# A minibinder against a Nudix hydrolase domain-containing protein

A phenylalanine stands out in this binding site, a large aromatic ring in a loop otherwise rich in small and acidic residues. Nearby runs a helix carrying several glutamates. The site belongs to a Nudix hydrolase domain-containing protein, and the binder is a helical miniprotein of 85 residues. Every structure and outcome described here comes from computational prediction, and none has been measured.

Target sequence: MFTGRRSPGETCTTPSRPTKSGGVDMADEAHLNPAVTVDAIALRKGVAGTEALLIRRGEQPWKGRLAFPGGFVDRGEDPEHAVLRELTEETGVTGFKPTLFAVHGDPRRDPRQHIVAIFYKVSVNPDAVPFAGDDAMHAKWVSIDGLHAEQMAGDHIRIIERLRE

Starting binder sequence: MSEEQRRKQKLEGMKNLFDVAKEYLGLSEEEFVEKLKEDGEEEGNPEIARFYLEVVKGGREPTEEQLRELERFRKFMRRMIRRRR

Structure prediction before any mutation:
């Protein structure tokens, strides 16, 4: 299994090995590289304008806020494959033909850790109906007009603003 | 959209999720069914393998009980994928 650990809200098997002098080897330096995430920008034309397929975050950070569907790229996994996998995992919607839209790489953008996020535009069936429900992980089509930073997780509002330009 | 159309689209989403899970886990059809049975028994959701075989692969209409369980099946599938990590 190649996968790294999930976000800070998950149980981490913290090694009891301190980063004392002489305790860090070259394998630990490779372990210190930033994590990479992918996020899917799936759009459609709605009655009142362009809509984006968004999820509501169920865990901190930004619990209760909207975000593009996404997650960590597994070790050994192509980011384009990861974004399609995460889209279906979180929404049930199949995506196609991911194309690079943006990279957000500020080391402090995510309070959990240094995460570089790659945003892909992803083609989807505009009639697709994502998973629905009252749980914190449901997905829905949301008009991008009028979305404010306080409704969005982290820096995802910057993507919305660019889509509206 | 009618309630029937919404129901069919929810089932399509479930089929997609099973496909992604099987591919992600790198399992043959037979191995995937066995994993659904094993994990389903461990988590108290023994019906998930039957749902997969009868509805997802077999094309049968879901029972009313299976329809009531769709959200539980969805959460089970997402946990199964996440435990790989």
């Amino acid at each position: 299994m190649f996968t790294g650990r999930r976000s800070p809200g998950e149980t981490c098997t913290t090694p009891s090995r301190p980063t004392k002098s002489g305790g860090v080897d070259m394998a630990d330096e490779a372990h210190l590289n930033p994590a990479v995430t992918v996020d899917a920008i799936a759009l459609r034309k709605g009655v009142a304008g362009t809509e984006a397929l968004l999820i509501r975050r169920g865990e901190q950070p930004w619990k209760g806020r909207l975000a593009f569907p996404g997650g960590f790229v597994d070790r050994g996994e192509d980011p384009e494959h990861a974004v399609l996998r995460e889209l279906t995992e979180e929404t049930g919607v199949t995506g196609f033909k991911p194309t690079l839209f943006a990279v957000h790489g500020d080391p402090r953008r995510d309070p959990r850790q240094h995460i570089v996020a790659i945003f892909y535009k992803v083609s989807v069936n505009p009639d697709a109906v994502p998973f629905a429900g009252d749980d914190a992980m449901h997905a829905k089509w949301v008009s991008i007009d009028g979305l404010h930073a306080e409704q969005m997780a982290g820096d995802h509002i910057r993507i919305i603003e660019r889509l509206r330009e | 959209m009618s309630e029937e159309q919404r129901r069919k689209q929810k089932l399509e989403g479930m089929k997609n999720l099973f496909d992604v899970a099987k591919e992600y886990l790198g399992l043959s059809e037979e191995e995937f069914v066995e994993k659904l049975k094993e994990d389903g028994e461990e988590e108290g959701n023994p019906e998930i393998a039957r749902f997969y075989l009868e509805v997802v692969k077999g094309g049968r209409e879901p029972t009313e009980e299976q329809l009531r369980e769709l959200e539980r099946f969805r959460k089970f599938m997402r946990r199964m994928i996440r435990r790989r990590r």

The starting binder engages the target mainly through its helices 1 and 4. Helix 1 lies along target Arg85, Thr88 and Glu89 and reaches the loop residues Gly92, Thr94, Val129 and Phe131. Helix 4 also meets Glu89 and Phe131, and extends toward target Asp135 and Met137.

All edits are to the binder. Each variant is built from, and compared with, the current lead, which at first is the starting design.

## Leu17Ser

Leu17Ser has a clear predicted consequence for complex formation: a large loss. Binder Leu17, in helix 1, rests against target Glu89 and Phe131, whereas the serine variant cannot be placed reliably on the target. Leucine can cover both an aromatic ring and the hydrocarbon stem of a glutamate, and serine is probably too small and polar to do so. Leu17 stays.

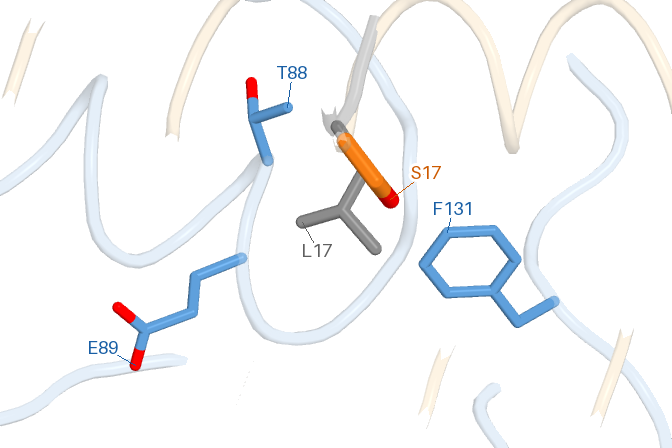
Leu17Ser laid onto the earlier design's pose, with the old side chain in gray, the new one in orange, and target Thr88, Glu89 and Phe131 in blue. These views use one predicted model apiece and draw its polar contacts as dashes; the text counts only contacts that most of the models share.

## Gln9Leu/Leu17Lys

With Gln9Leu/Leu17Lys, the modelled interaction is severely undermined. In the current lead these helix 1 residues touch target Val129 (Gln9) and Glu89 and Phe131 (Leu17), but the variant has no dependable binding mode. Lysine could in principle pair with Glu89, yet it would also bring a charge against the Phe131 ring. That cost would fit the serine result, although the two edits cannot be judged separately. Neither is kept.

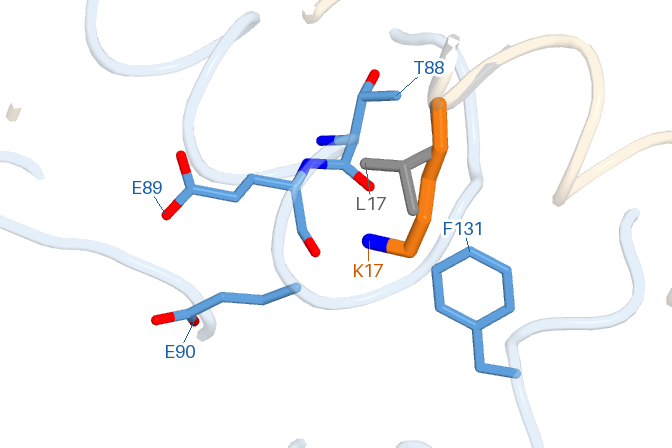
Leu17Lys laid onto the earlier design's pose, with target Thr88, Glu89, Glu90 and Phe131.

## Arg78Tyr

Arg78Tyr is expected to weaken the complex greatly. Binder Arg78, in helix 4, leans on target Met137, and with tyrosine there the prediction settles on no convincing arrangement. Aromatic rings often pair well with methionine, but a rigid ring may be hard to fit where a flexible chain can bend. The edit is dropped.

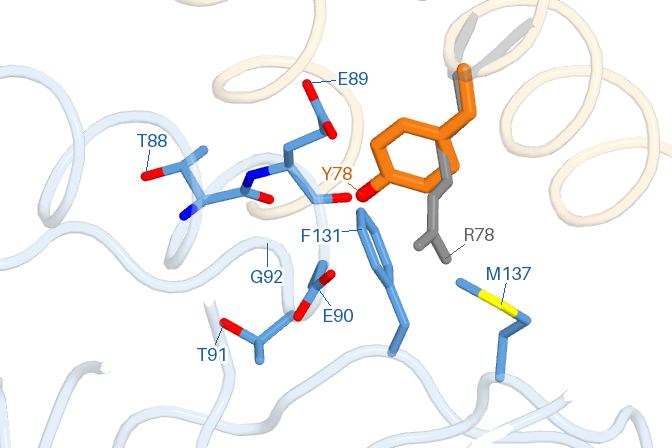
Arg78Tyr laid onto the earlier design's pose, with target residues including Glu89, Glu90, Phe131 and Met137.

## Asn16Gln

On this prediction, Asn16Gln would make binding weaker. Binder Asn16, in helix 1, hydrogen-bonds to target Thr94 and to the backbone of Gly92, while the glutamine variant's placement is uncertain. Glutamine offers the same amide on a chain one carbon longer. Hydrogen bonds are sensitive to distance and angle, so that extra reach may put the amide out of register. Asn16 is retained.

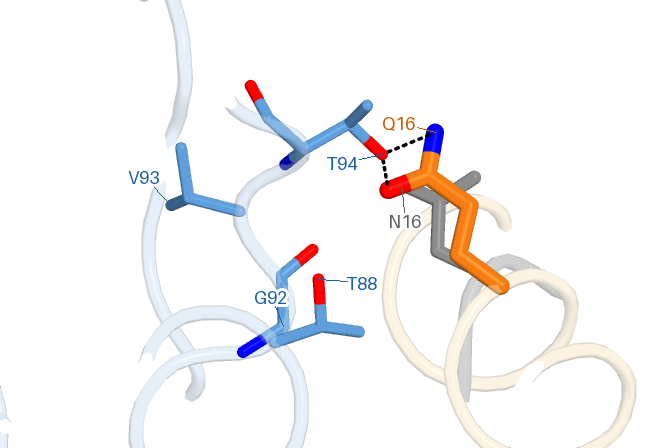
Asn16Gln, with target Thr88, Gly92, Val93 and Thr94.

## Val20Asp/Glu71Arg

For Val20Asp/Glu71Arg, the computed result is a large loss in complex formation. Binder Val20, in helix 1, sits against target Arg85 and Thr88, and binder Glu71, in helix 4, lies near the like charge of target Asp135. The variant yields no trustworthy docked structure.

On paper both edits offer an opposite charge to a target neighbor. However, aspartate also removes a nonpolar contact and is costly to shield from water. Either edit could be responsible, and both are discarded.

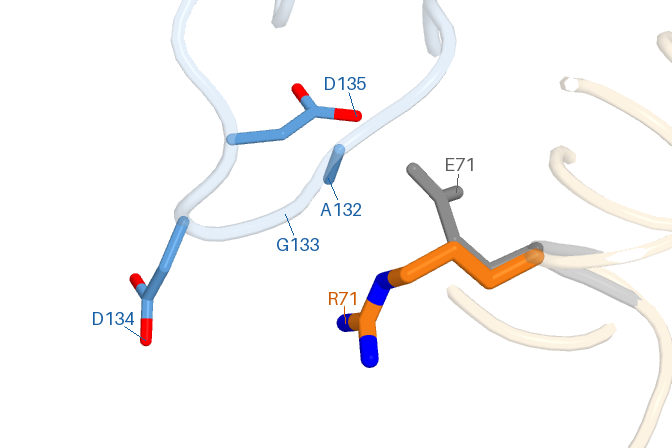
Glu71Arg laid onto the earlier design's pose, with target Ala132, Gly133, Asp134 and Asp135.

## Tyr24Arg

Due to Tyr24Arg, the predicted interaction is reinforced. Binder Tyr24, in helix 1, hydrogen-bonds to target Asp74 and lies against both that residue and target Arg85. Arginine forms salt bridges with Asp74 and Glu89, and its long chain runs alongside Glu89 and the target's Arg85.

Pairing with these carboxylates apparently outweighs the nearby positive charge. Elsewhere, binder Arg82 gains a salt bridge to target Glu59, and binder Arg78 leaves Met137. This variant becomes the current lead.

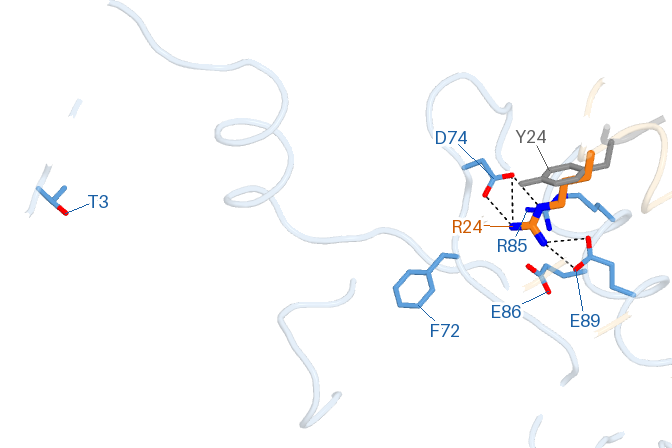
Tyr24Arg, with target residues including Asp74, Arg85, Glu86 and Glu89.

## Glu71Lys

Glu71Lys is expected to weaken the complex. It removes the like-charge pairing of binder Glu71 with target Asp135, but the lysine finds no salt bridge and merely grazes target Ala136.

The binder also shifts. Its Arg24 trades target Glu89 for Glu77, its Lys75 loses a salt bridge to Asp135, and its Met1 leaves Val129. New contacts from binder Leu17 to Thr88 and from binder Arg78 to Glu89 do not seem to compensate. Correcting an apparent repulsion can disturb the rest of an interface, and Glu71 stays.

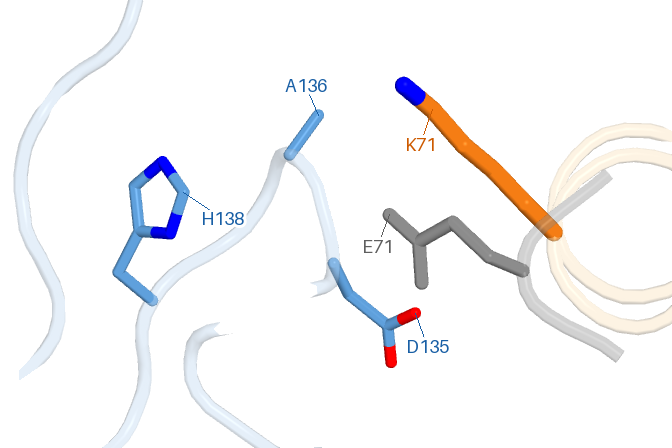
Glu71Lys, with target Asp135, Ala136 and His138.

## Arg82His

On this prediction, Arg82His would make binding essentially no different. Binder Arg82, in helix 4, has a salt bridge to target Glu59, while histidine makes no lasting contact with the target. The bridge therefore seems to contribute little, as is common when water competes for both charges. The current lead is unchanged.

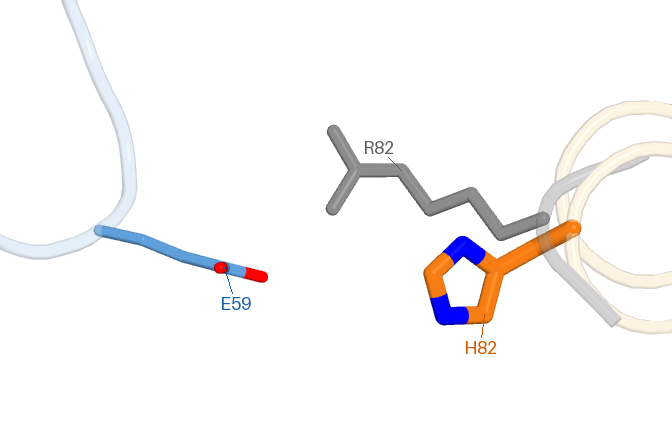
Arg82His, with target Glu59.

## Arg74Lys

The predicted effect of Arg74Lys on complex formation is a large loss. Binder Arg74, in helix 4, lies against target Phe131 and forms a salt bridge with Asp135. Lysine still reaches the ring but lacks the bridge, and binder Lys75 loses its own bridge to Asp135.

Positive charge alone is evidently not enough. Arginine ends in a broad, flat guanidinium group, which may suit a spot between an aromatic ring and an acidic loop better than lysine's compact amine. Arg74 is retained.

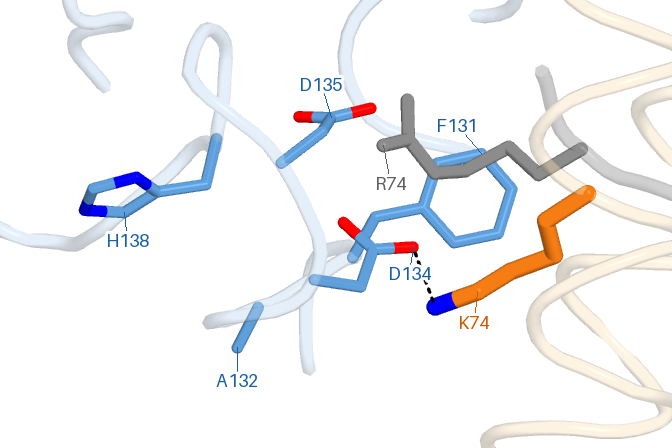
Arg74Lys, with target Phe131, Ala132, Asp134, Asp135 and His138.

## Asn16Met

Under Asn16Met, the modelled interaction is badly undermined. Methionine cannot reproduce the hydrogen bonds from binder Asn16 to target Gly92 and Thr94, and no reliable complex emerges. Like glutamine it is longer than asparagine, and it lacks the amide as well, which may explain the heavier penalty. The edit is not carried forward.

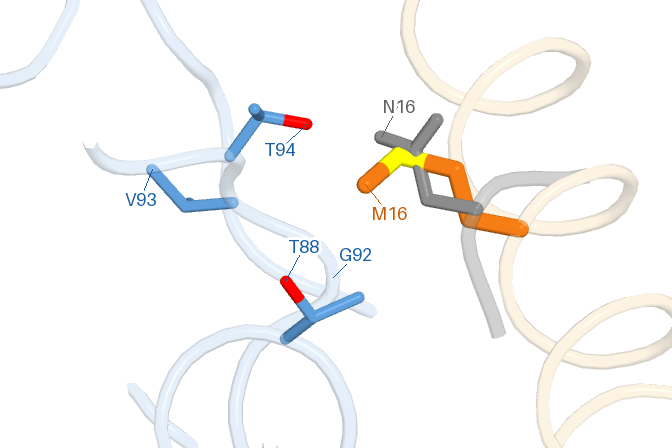
Asn16Met, with target Thr88, Gly92, Val93 and Thr94.

## Asn16Gly

Asn16Gly is expected to leave the complex weaker. Without a side chain, binder position 16 gives up its hydrogen bonds and only brushes target Thr88 and Thr94. The binder moves, bringing its Met1 to target Asp127 and its Gln9 to Ala128. Binder Glu71 draws away from Asp135, and binder Lys75 loses its salt bridge there.

Taken together, the position 16 variants suggest that a short amide helps hold the binder in register. Asn16 stays.

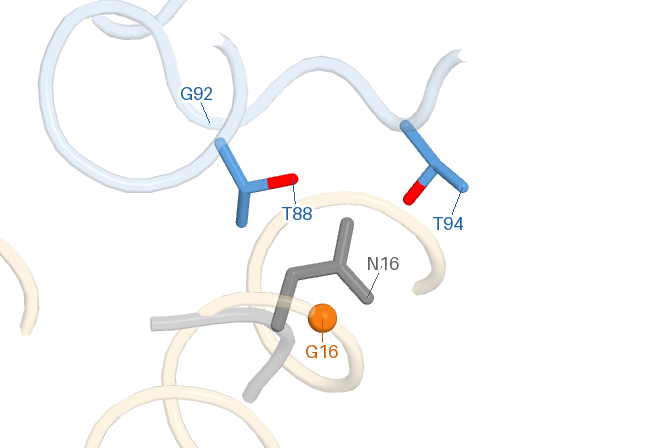
Asn16Gly, with target Thr88, Gly92 and Thr94.

## Arg78Gln

On this prediction, Arg78Gln would make binding stronger. In the current lead, binder Arg78 forms a salt bridge with target Glu90. Glutamine replaces it with a hydrogen bond to the backbone of target Glu89, and the dispensable bridge from binder Arg82 to Glu59 disappears.

A backbone partner is less mobile than a glutamate side chain, so this neutral bond may locate helix 4 more precisely. Tyrosine, tried here earlier, has neither glutamine's slim shape nor its amide. This variant becomes the current lead.

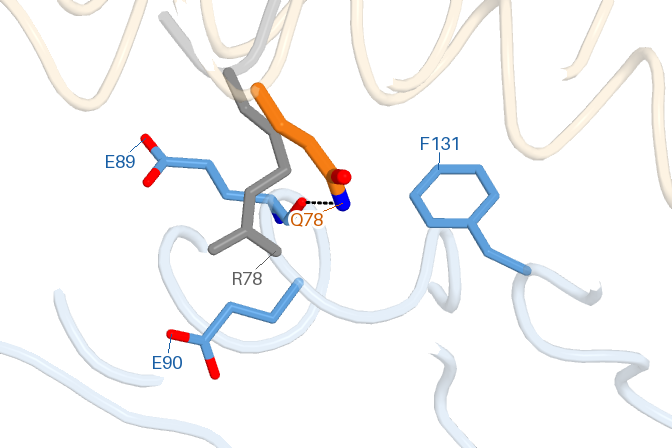
Arg78Gln, with target Glu89, Glu90 and Phe131.

## Lys10Arg/Gly13Asn

Lys10Arg/Gly13Asn brings a predicted gain in complex formation. Both positions lie in binder helix 1, and neither lysine nor arginine at position 10 holds a steady contact with the target. Gly13 only skims target Gly92 and Phe131, whereas Asn13 fits against both and hydrogen-bonds to the backbone of target Val129.

The contacts suggest that asparagine fills a gap, but the edits are not tested apart, so the gain belongs to the pair. Both enter the current lead.

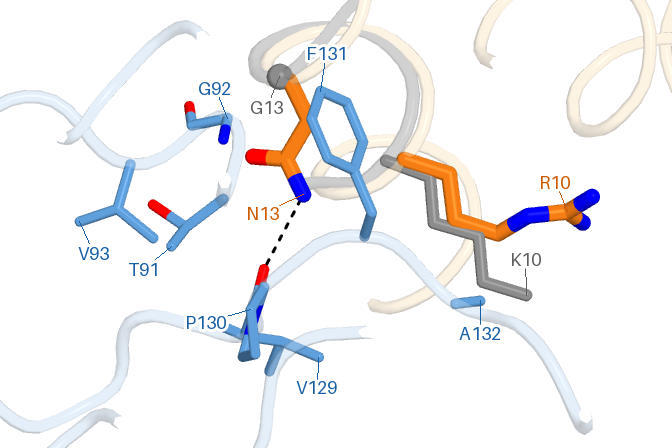
Gly13Asn and Lys10Arg, with target residues including Gly92, Val129 and Phe131.

## Arg74Glu

Due to Arg74Glu, the computed interaction is strongly undermined. In the current lead, the steady contact of binder Arg74 is with target Phe131, and glutamate keeps it. Meanwhile target Glu89 loses contact with binder Leu17 and gains it with binder Val20.

These small changes do not explain so large a drop. Plausibly, a negative charge is unwelcome near target Asp135, and glutamate, like lysine, lacks the guanidinium group. The edit is dropped.

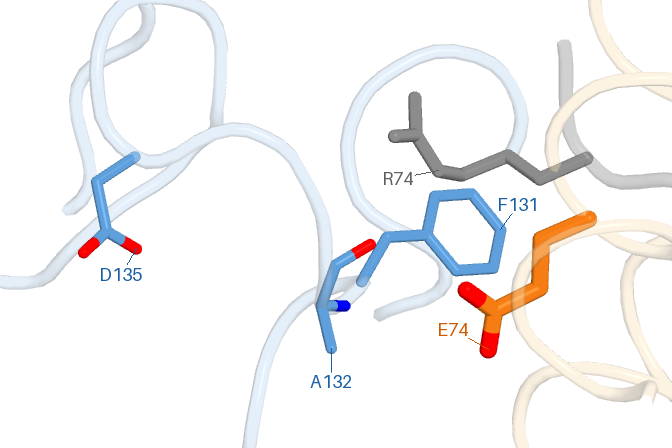
Arg74Glu, with target Phe131, Ala132 and Asp135.

## Glu71Asp

Glu71Asp is expected to leave the complex about as it is. Binder Glu71 now lies near both target Asp134 and Asp135, and the shorter aspartate is near Asp134 only. Easing this apparent repulsion brings no clear benefit, which, together with the lysine result, suggests that it costs little. The current lead keeps Glu71.

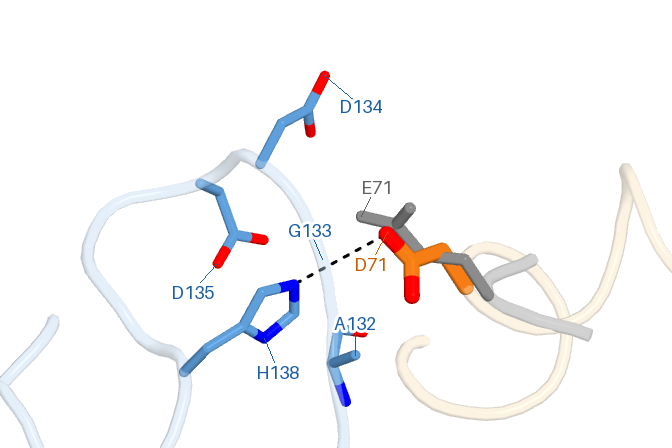
Glu71Asp, with target residues including Asp134, Asp135 and His138.

## Gln78Arg

On this prediction, Gln78Arg would make binding weaker. Restoring the original arginine removes the hydrogen bond from binder Gln78 to the backbone of target Glu89, leaving only glancing contact with Glu89, Glu90 and Met137. The earlier salt bridge to Glu90 does not return. The preference for glutamine thus holds with the newer helix 1 edits present, and Gln78 stays.

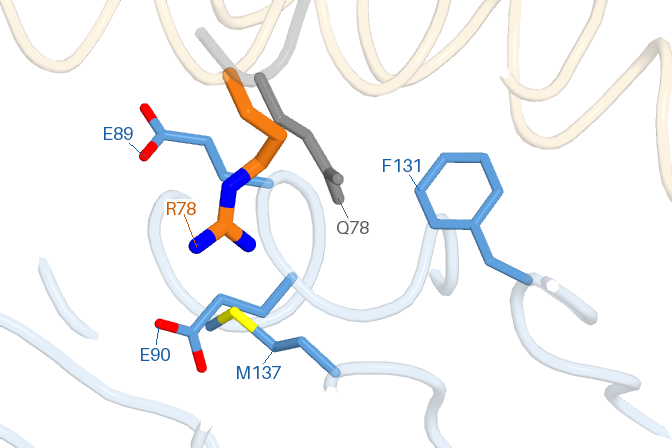
Gln78Arg, with target Glu89, Glu90, Phe131 and Met137.

## Gln78Phe

For Gln78Phe, the modelled consequence for complex formation is a loss. Phenylalanine at binder position 78 settles against target Met137 but cannot hydrogen-bond to the backbone of Glu89. The nonpolar contact seems a poor exchange for that bond, in keeping with the earlier tyrosine result. The edit is not kept.

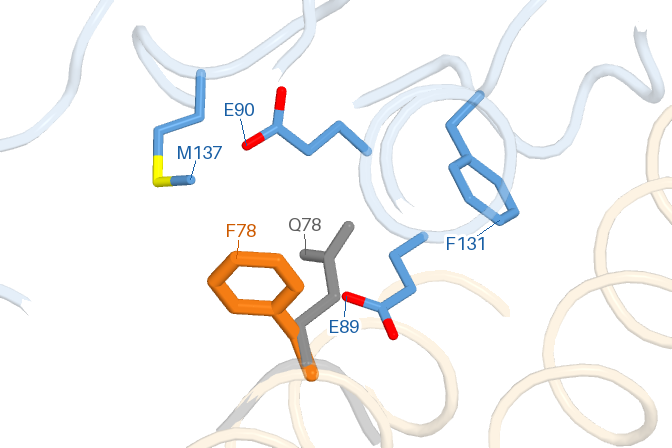
Gln78Phe, with target Glu89, Glu90, Phe131 and Met137.

## Arg74Leu

With Arg74Leu, the predicted interaction is sharply undermined. Binder Arg74 lies against target Phe131, but leucine hardly reaches the ring, and the binder shifts. Binder Leu17, Val20 and Glu71 pick up contacts with target Gly92, Glu89 and Phe131, respectively, while binder Ile81 loses Glu89.

Positive, negative and nonpolar replacements all fare much worse here, so the position probably needs arginine's combination of length, charge and flat tip. Arg74 stays.

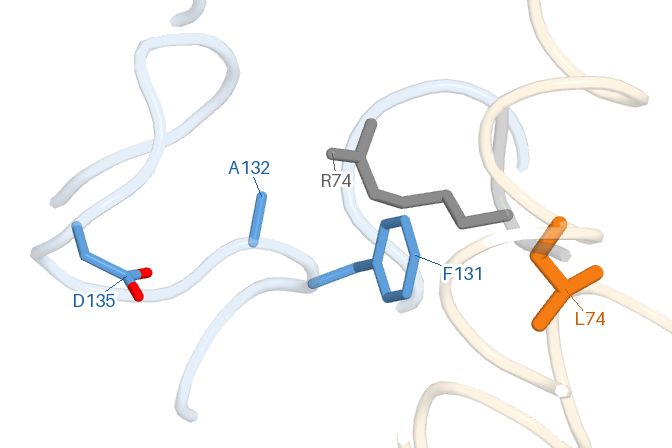
Arg74Leu, with target Phe131, Ala132 and Asp135.

## The final design

The best design overall carries Lys10Arg/Gly13Asn/Tyr24Arg/Arg78Gln. It is predicted to bind far better than the starting design, and its interface is modelled with confidence.

Final binder sequence: MSEEQRRKQRLENMKNLFDVAKERLGLSEEEFVEKLKEDGEEEGNPEIARFYLEVVKGGREPTEEQLRELERFRKFMQRMIRRRR

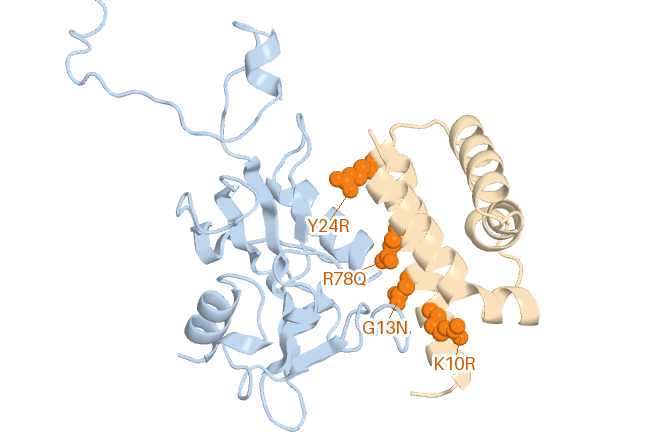
The whole final complex, with the target in pale blue, the binder in pale orange, and side chains that differ from the start as orange spheres.

## What this target wants from a binder

The predictions favor a binder that surrounds target Phe131 and Glu89. This calls for a sizeable nonpolar side chain at binder position 17, where leucine touches both, and for arginine specifically at binder position 74. Binder Val20 and Ile81 add nonpolar contacts with target Thr88 and Glu89, though neither is tested alone.

Exposed target backbone favors neutral amides of matching length. Binder Asn16 reaches the backbone of Gly92 and also bonds to Thr94, and binder Gln78 reaches the backbone of Glu89. Binder Asn13, introduced together with Arg10, does the same for Val129. Positive charge is favored at binder position 24, where arginine pairs with target Asp74, Glu86 and Glu89 in the final model.

The predictions argue against serine at binder position 17, lengthening or removing the side chain at 16, aromatic rings or arginine at 78, and replacing Arg74. They also caution against designing by charge alone: binder position 71 accepts either acid beside the target's aspartates yet fares worse with lysine, and the salt bridge from binder position 82 can go at little predicted cost.